# Trials on a 64-residue minibinder against diaminopropionate ammonia-lyase

Target, diaminopropionate ammonia-lyase (possibly one domain of it): MAAAATAAEVEGWTLLSDSSWPGYMDLPYRVMEGYVQLAQEVSTQIDTPPTHILLQAGVGGFAAAIAAHARRVWGATPTIVVVEPTAAPALIESIRAGALVETTGPTSAMGRLDCKTPSMIALQGLARDADLFVTISEQDAQMAVERLAGHGIATSPSGAAGLTALLANAELVPPTAQVLAFLTEGAQDD

Starting binder: MKKKWKDVIKYVKEKGDDALIDKVRALLGVDDEEEAEIDEERNLIYVYEEGSDTPSNVIKYLKK

Predicted structure:
Amino acid sequence: MAAAATAAEVEGWTLLSDSSWPGYMDLPYRVMEGYVQLAQEVSTQIDTPPTHILLQAGVGGFAAAIAAHARRVWGATPTIVVVEPTAAPALIESIRAGALVETTGPTSAMGRLDCKTPSMIALQGLARDADLFVTISEQDAQMAVERLAGHGIATSPSGAAGLTALLANAELVPPTAQVLAFLTEGAQDD
Amino acid sequence: MKKKWKDVIKYVKEKGDDALIDKVRALLGVDDEEEAEIDEERNLIYVYEEGSDTPSNVIKYLKK
């Protein structure tokens, strides 16, 4: 059961996780339906808009779906942060170029986010809806997985990448932020 | 052209956009010595890690 965004259990911030999420990753069409359904369920369970939303991105479909829904239900209130691996910053480079581009880089341990070209639809949506695009390193991802495991939260580098941006840089948000983040994979899924 | 972050902030302050400055400092924790670039046509700020030609961050802001 998803908890309210205001539960402060670990570092003085709130984490929302839905363990049913990995089941939608097995089929492309069901994955797209799962993202929309997950976003709707989260928005009905949260009494106040989050101030920040952290969204990991490979080709960007998950991030774009959540961001679009957040804009529909909460308007401009949340600051939406998209997170990519330094090894595969396809959205950042495409935004810089003003066009869809293919990036090069080493293989990332964030395997589901190791995408060298974003989806065009996702790029267009995130360019509209997101406020901030950041990268995280391989070390950031590994340290976040270990830290979360120490708190009893099993996940993968890809699955935790959005939250990793905050764990690696506490100044990403102000101390008063109410952060919504997603854990999209279990420990064995990378 | 890349500039030091402190010079980008000075430029933005001279335009009178204190809200952008506060948002960026609160969102990124950007060190004054990091390099950045302003794209006024698209209302984007690109932030770079030392020595890199690839942005590590992109910030979208609203034009007045």
């Amino acid at each position: 059961m998803a908890a309210a965004a205001t539960a402060a259990e670990v570092e003085g911030w709130t984490l929302l996780s839905d363990s049913s999420w990995p089941g939608y990753m097995d089929l492309p069409y069901r994955v797209m339906e799962g993202y929309v359904q997950l976003a709707q369920e989260v928005s009905t369970q949260i009494d106040t808009p989050p101030t920040h939303i952290l969204l990991q991105a490979g080709v960007g479909g998950f991030a774009a779906a959540i961001a679009a829904h957040a804009r529909r239900v909460w308007g401009a209130t949340p600051t939406i942060v998209v997170v990519e691996p330094t090894a595969a910053p396809a959205l950042i480079e495409s935004i810089r170029a003003g066009a869809l581009v293919e990036t090069t880089g080493p293989t990332s341990a964030m395997g589901r986010l190791d995408c060298k070209t974003p989806s065009m639809i996702a790029l267009q949506g995130l360019a509209r809806d997101a406020d901030l695009f950041v990268t995280i390193s391989e070390q950031d991802a590994q340290m976040a997985v270990e830290r979360l495991a120490g708190h009893g939260i099993a996940t993968s580098p890809s699955g935790a990448a959005g939250l990793t941006a905050l764990l690696a840089n506490a100044e990403l948000v102000p101390p008063t932020a109410q952060v919504l983040a997603f854990l999209t994979e279990g420990a064995q899924d990378d | 052209m890349k500039k030091k972050w402190k010079d980008v902030i000075k430029y933005v302050k001279e335009k009178g956009d204190d809200a952008l400055i506060d948002k960026v400092r609160a969102l990124l924790g950007v060190d004054d010595e990091e390099e950045a670039e302003i794209d006024e046509e698209r209302n984007l700020i690109y932030v770079y890690e030392e020595g890199s030609d690839t942005p590590s961050n992109v910030i979208k802001y609203l034009k007045k």

Both the structures and the outcomes below were computed by a structure prediction model, not measured, and may not reflect real binding.

## Trial 1: leucine in place of Ser56

Ser56 of the binder sat on its third strand, where its backbone hydrogen-bonded to Thr135 of the target, pairing the two chains edge to edge. The replacement put a larger, greasy side chain there. It was a poorer predicted binder than the starting design, which stayed the running best. The model found no pose it could trust, so the new contacts are unknown. The extra bulk may have disturbed the strand pairing, though the contacts do not show this directly.

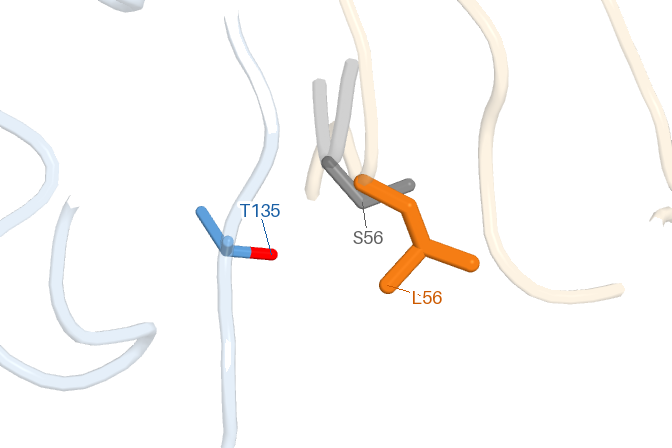
Leucine in place of the binder's Ser56, near Thr135 of the target; the old side chain is gray, the new one orange and the target's residue blue. Only one of the repeated predictions is pictured each time, with dashes for its possible hydrogen bonds; the description keeps to bonds found in a majority of the models.

## Trial 2: glutamate in place of Lys60

Lys60, at the far end of the same binder strand, did several jobs. Its side chain hydrogen-bonded to the backbone of the target's Ala127, Arg128 and Ala130 and lay against Asp131, while its backbone paired with that of Asp131. Glutamate reversed the charge. The replacement was predicted to impair binding and was not kept. No reliable pose came back. A likely reason is that a negative side chain was poorly suited to a place beside the target's Asp131.

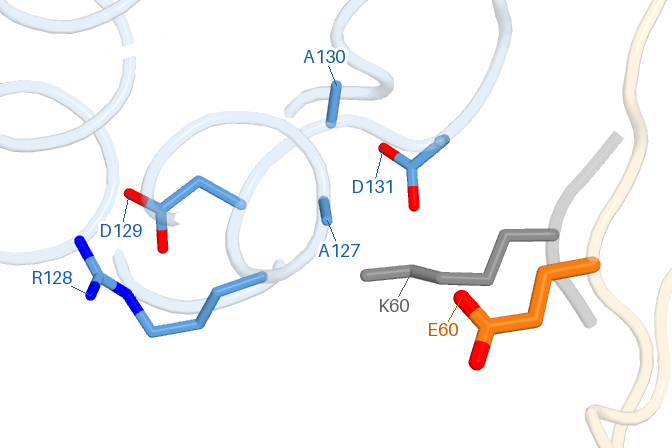
Glutamate in place of the binder's Lys60, laid onto the earlier design's pose, with Ala127, Arg128, Asp129, Ala130 and Asp131 of the target.

## Trial 3: glutamate in place of Asp53

Asp53 lay in a binder loop and touched the target through its backbone, which hydrogen-bonded to Arg96. The replacement kept the negative charge and lengthened the side chain. Predicted binding was about the same, and the starting design remained the running best. Glu53 held no lasting contact with the target. Since the charge was unchanged and the old contact had not used the side chain, a small effect is plausible.

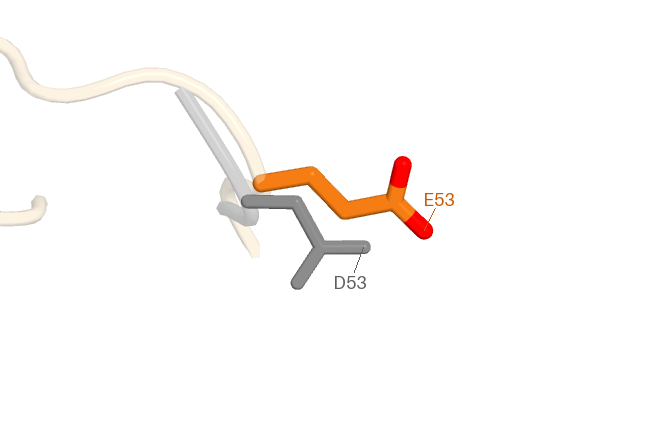
Glutamate in place of the binder's Asp53; no target residue is close enough to be drawn.

## Trial 4: lysine in place of Tyr11 and isoleucine in place of Lys23

Tyr11 was on the binder's first helix and Lys23 on its second. Neither had a lasting contact with the target in the running best. Together the two replacements made a poorer predicted binder, and neither was carried forward. The model was unsure of the pose, the contacts do not explain the loss, and the trial cannot say which change mattered.

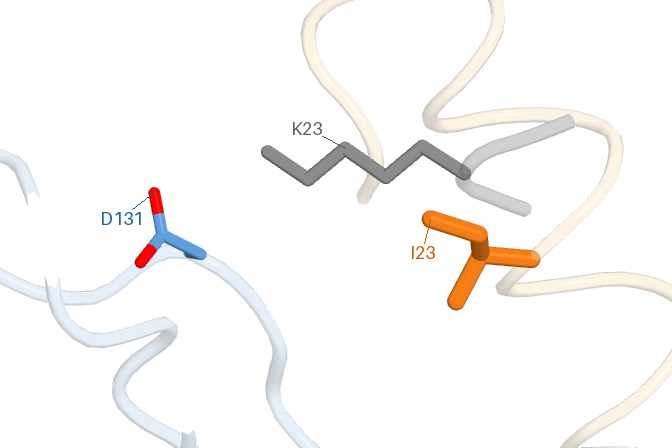
Isoleucine in place of the binder's Lys23, laid onto the earlier design's pose, with Asp131 of the target.

## Trial 5: lysine in place of Val58

Val58 was in the middle of the binder's third strand. Its side chain rested on the target's Ile92 and Phe133, and its backbone paired with that of Phe133. With lysine there, binding was predicted to be worse, and valine stayed. The complex could not be placed with confidence. Lysine's charge was probably a poor match for the greasy surface of Ile92 and Phe133.

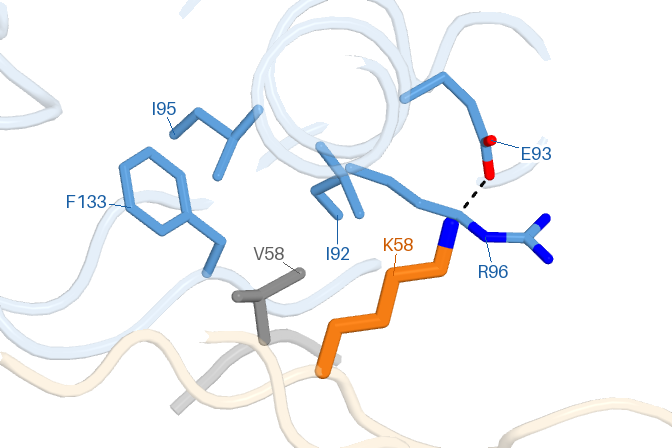
Lysine in place of the binder's Val58, with Ile92, Glu93, Ile95, Arg96 and Phe133 of the target.

## Trial 6: glycine in place of Ala26 and aspartate in place of Thr54

Ala26, on the binder's second helix, only grazed the target's Glu171. Thr54, in the loop before the third strand, lay against Glu93. The pair of replacements was predicted to impair binding, so the running best did not change. Again no dependable pose emerged. Aspartate near the target's Glu93 would bring two negative charges together, but the glycine could also have contributed.

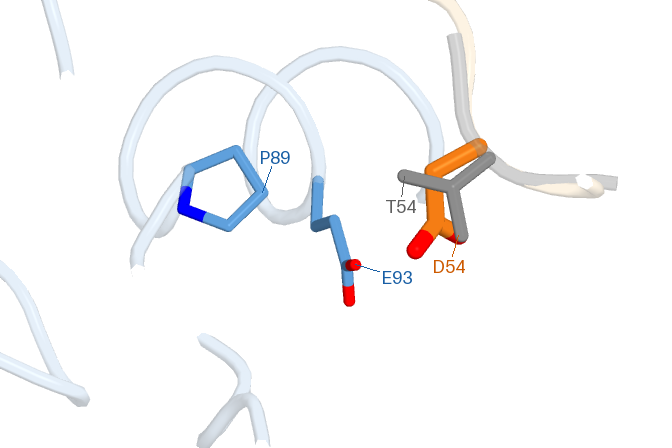
Aspartate in place of the binder's Thr54, laid onto the earlier design's pose, with Pro89 and Glu93 of the target.

## Trial 7: isoleucine in place of Lys60

This trial returned to Lys60, whose side chain reached the target's backbone at Ala127, Arg128 and Ala130 and lay along Asp131. Isoleucine is greasy and uncharged. The result was a poorer predicted binder, and lysine was retained. No trustworthy pose was available for the variant. Isoleucine's side chain cannot form hydrogen bonds or offer a positive charge to Asp131, which probably accounts for the loss.

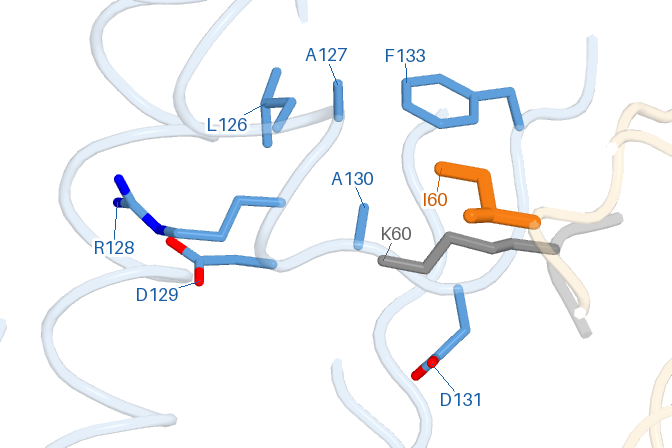
Isoleucine in place of the binder's Lys60, with Leu126, Ala127, Arg128, Asp129, Ala130, Asp131 and Phe133 of the target.

## Trial 8: glutamate in place of Thr54

Here Thr54, the loop residue resting on the target's Glu93, was changed alone. Glutamate was predicted to impair binding, and threonine stayed in the running best. The model gave no firm pose. Repulsion between the new acid and Glu93 is the simplest inference, and this time no second change clouds the result.

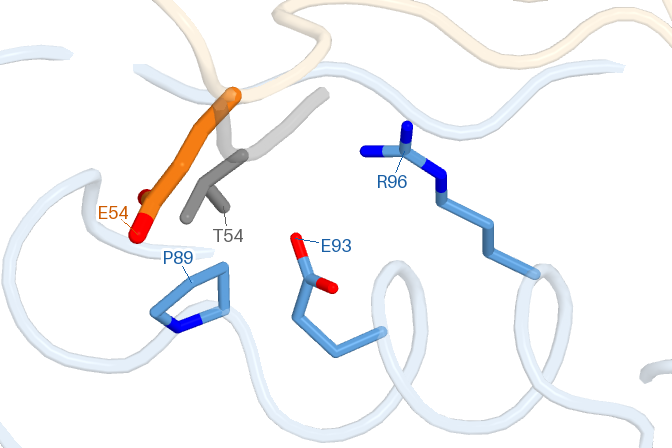
Glutamate in place of the binder's Thr54, with Pro89, Glu93 and Arg96 of the target.

## Trial 9: isoleucine in place of Leu28 and glycine in place of Ser56

Leu28, in a binder loop, lightly touched the target's Val134, Asn169, Glu171 and Leu172. Ser56 made its backbone hydrogen bonds to Thr135. The double variant was a poorer predicted binder and was set aside. Its pose was uncertain. Glycine can still offer a backbone for pairing but makes a strand more flexible, which may have hurt; the share due to each replacement is unknown.

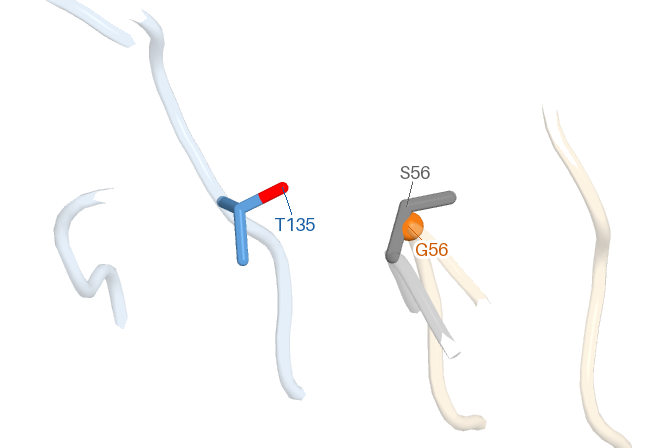
Glycine in place of the binder's Ser56, with Thr135 of the target.

## Trial 10: phenylalanine in place of Tyr46

Tyr46, on the binder's second strand, lay against the target's Arg96. The replacement kept the aromatic ring and removed its hydroxyl group. This was predicted to improve binding, and the phenylalanine variant became the running best. Phe46 rested on both Ile95 and Arg96 of the target. A less polar ring probably suited Ile95 while still covering Arg96.

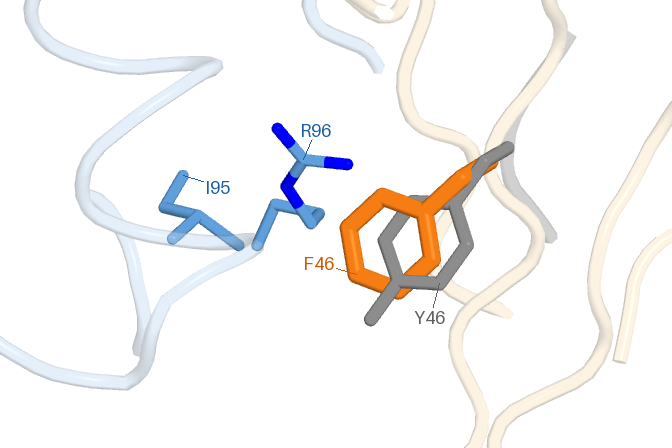
Phenylalanine in place of the binder's Tyr46, with Ile95 and Arg96 of the target.

## Trial 11: glutamine in place of Phe46 and threonine in place of Val58

Phe46 covered the target's Ile95 and Arg96, while Val58 lay on Ile92 and Phe133 and paired with Phe133 through its backbone. The two replacements together were predicted to make binding far worse, and both were dropped. No pose could be relied on. Both changes put more polar side chains against greasy target residues, a likely cause, but their effects cannot be separated.

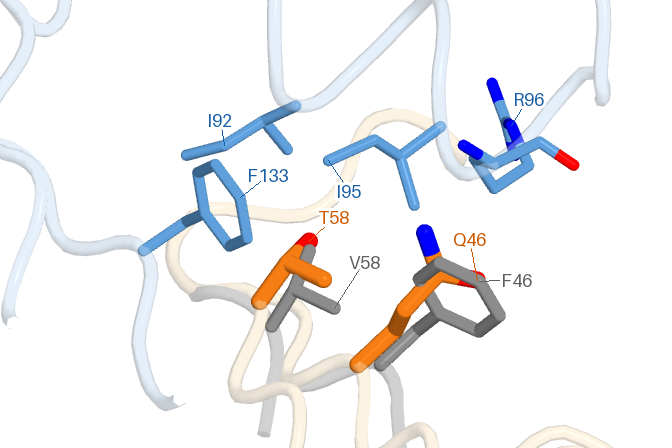
Threonine in place of the binder's Val58 and glutamine in place of its Phe46, laid onto the earlier design's pose, with Ile92, Ile95, Arg96 and Phe133 of the target.

## Trial 12: arginine in place of Leu44 and histidine in place of Tyr48

Both positions were on the binder's second strand. Leu44 brushed the target's Ile95, and Tyr48 hydrogen-bonded to Arg96. The combination was a far poorer predicted binder, leaving the running best as it was. The model could not settle the pose. A new arginine near the target's Arg96 may have added repulsion, though the histidine may have been just as harmful.

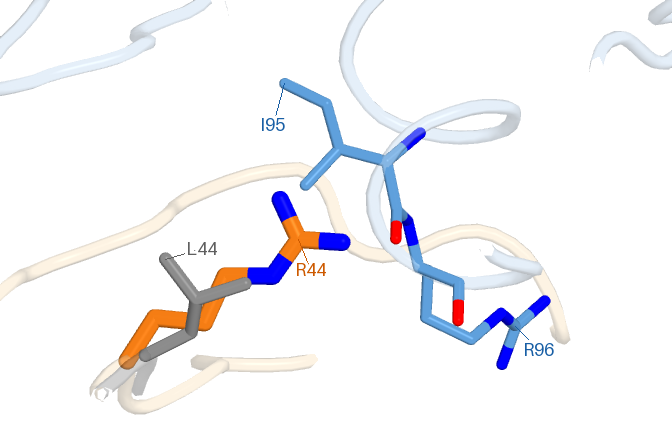
Arginine in place of the binder's Leu44, laid onto the earlier design's pose, with Ile95 and Arg96 of the target.

## Trial 13: aspartate in place of Leu27 and proline in place of Asp32

Leu27, on the binder's second helix, lay against the target's Leu172 and Val173. Asp32, in the following loop, had no lasting contact. The pair was predicted to improve binding, and both replacements were carried forward. Neither new residue held the target steadily. Elsewhere, the binder's Thr54 gained packing on Pro89, while Phe46 lost its contact with Ile95. These shifts do not clearly explain the gain, and neither replacement can be credited alone.

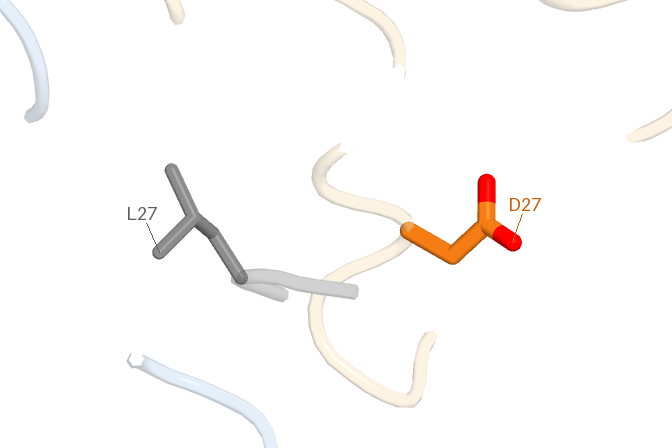
Aspartate in place of the binder's Leu27, with the old binder laid onto the new pose; no target residue is close enough to be drawn.

## Trial 14: alanine in place of Lys23 and glycine in place of Ser56

In the running best, Lys23 on the second helix formed a salt bridge with the target's Asp131, and Ser56 kept its backbone hydrogen bonds to Thr135. The double variant was predicted to bind far worse, so lysine and serine stayed. Its pose was not dependable. Alanine cannot form the salt bridge, a plausible part of the loss, but glycine was changed in at the same time.

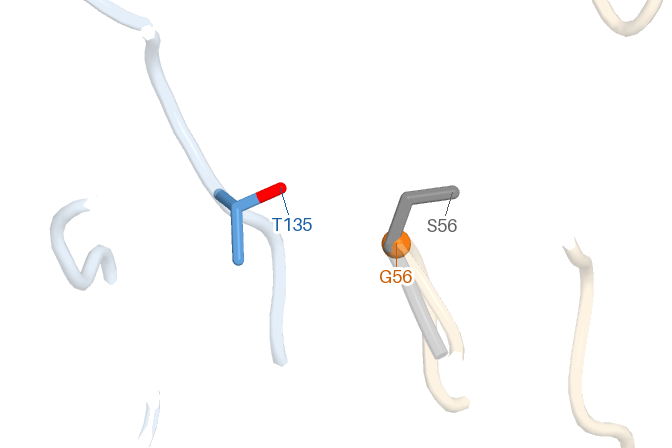
Glycine in place of the binder's Ser56, with Thr135 of the target.

## Trial 15: tyrosine in place of Asn57

Asn57, on the binder's third strand, made only slight contact with the target's Phe133 and Val134. Tyrosine was a better predicted binder and became part of the running best. Tyr57 lay on Leu132 and Val134 and hydrogen-bonded to Asn169. On the second helix, Arg25 gained a salt bridge with Glu171, and Lys23 hydrogen-bonded to the backbone of Ala76 but came close to Arg71, a like charge. The large, partly polar ring probably helped by filling more of this surface.

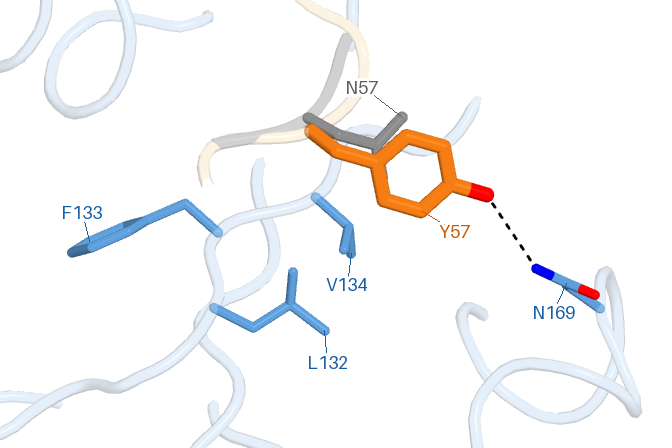
Tyrosine in place of the binder's Asn57, with Leu132, Phe133, Val134 and Asn169 of the target.

## Trial 16: alanine in place of Gly29 and leucine in place of Phe46

Gly29, in a binder loop, just reached the target's Glu171, and Phe46 lay on Arg96. With both replaced, binding was predicted to be far worse, and neither change was kept. The pose was again unreliable. Leucine is greasy but lacks the flat aromatic ring that covered Arg96, which may matter; the alanine's part remains unknown.

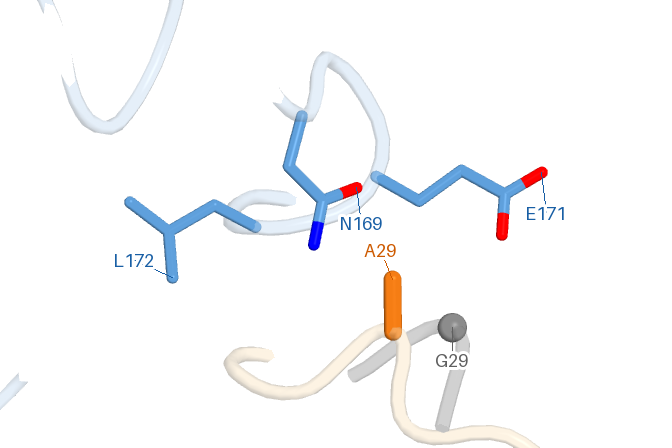
Alanine in place of the binder's Gly29, with Asn169, Glu171 and Leu172 of the target.

## Trial 17: leucine in place of Asp27 and threonine in place of Leu62

Asp27, introduced in trial 13, had no steady contact with the target, nor did Leu62 near the binder's end. The two replacements were predicted to improve binding, and both were adopted. Leu27 only skimmed the target's Leu132, and Thr62 touched nothing steadily. Nearby, Lys23 packed on Asp131, and Ala26 gained a backbone hydrogen bond to Asn169 and packing on Leu172. The contacts of Lys23 with Arg71 and Ala76, and of Arg25 with Glu171, were lost. A closer fit of the second helix may explain the gain, but it cannot be assigned to either replacement.

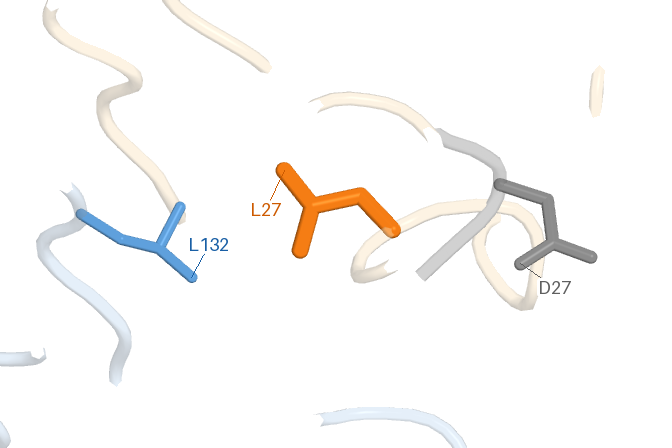
Leucine in place of the binder's Asp27, with the old binder laid onto the new pose and Leu132 of the target.

## The best design

The variant from trial 17 was the best overall, and was predicted to bind far better than the starting design. It differs from the start by Pro32, Phe46, Tyr57 and Thr62; position 27 is leucine again.

Final binder: MKKKWKDVIKYVKEKGDDALIDKVRALLGVDPEEEAEIDEERNLIFVYEEGSDTPSYVIKYTKK

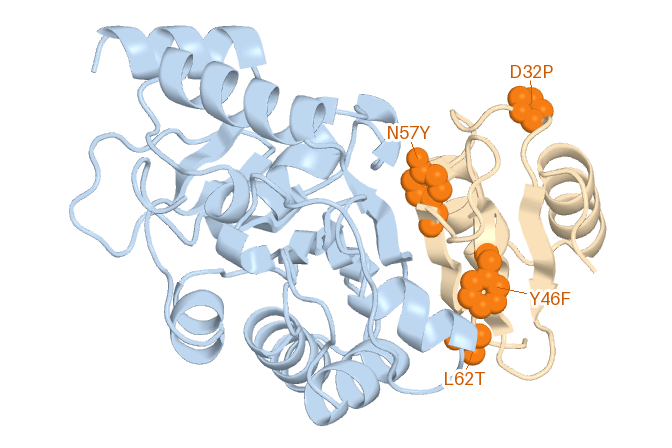
The whole final complex, with the target pale blue, the binder pale orange and the side chains that differ from the start shown as orange spheres.

## What this target wants from a binder

The predictions favor a binder whose third strand pairs with the target's strand from Leu132 to Thr135. Within it, position 58 favors a compact, greasy side chain against Ile92 and Phe133; lysine was predicted to be worse, and threonine failed only alongside another change. Position 57 favors a large aromatic residue such as tyrosine. Position 60 favors lysine, since both an acid and a greasy residue were predicted to impair binding. Serine at 56 is the safest choice: leucine did worse alone, and glycine only in pairs.

Around Arg96, position 46 favors an aromatic ring, with phenylalanine ahead of tyrosine; glutamine and leucine both did badly, though always with a second replacement. At position 54, beside Glu93, acids are best avoided. Position 53 tolerates either acid, as its contact comes from the backbone.

On the second helix, a lysine at 23 can meet Asp131, though its value was never tested alone. Position 27 is unsettled, because aspartate and leucine each arrived in a pair that was predicted to help. The roles of Pro32 and Thr62 are equally open.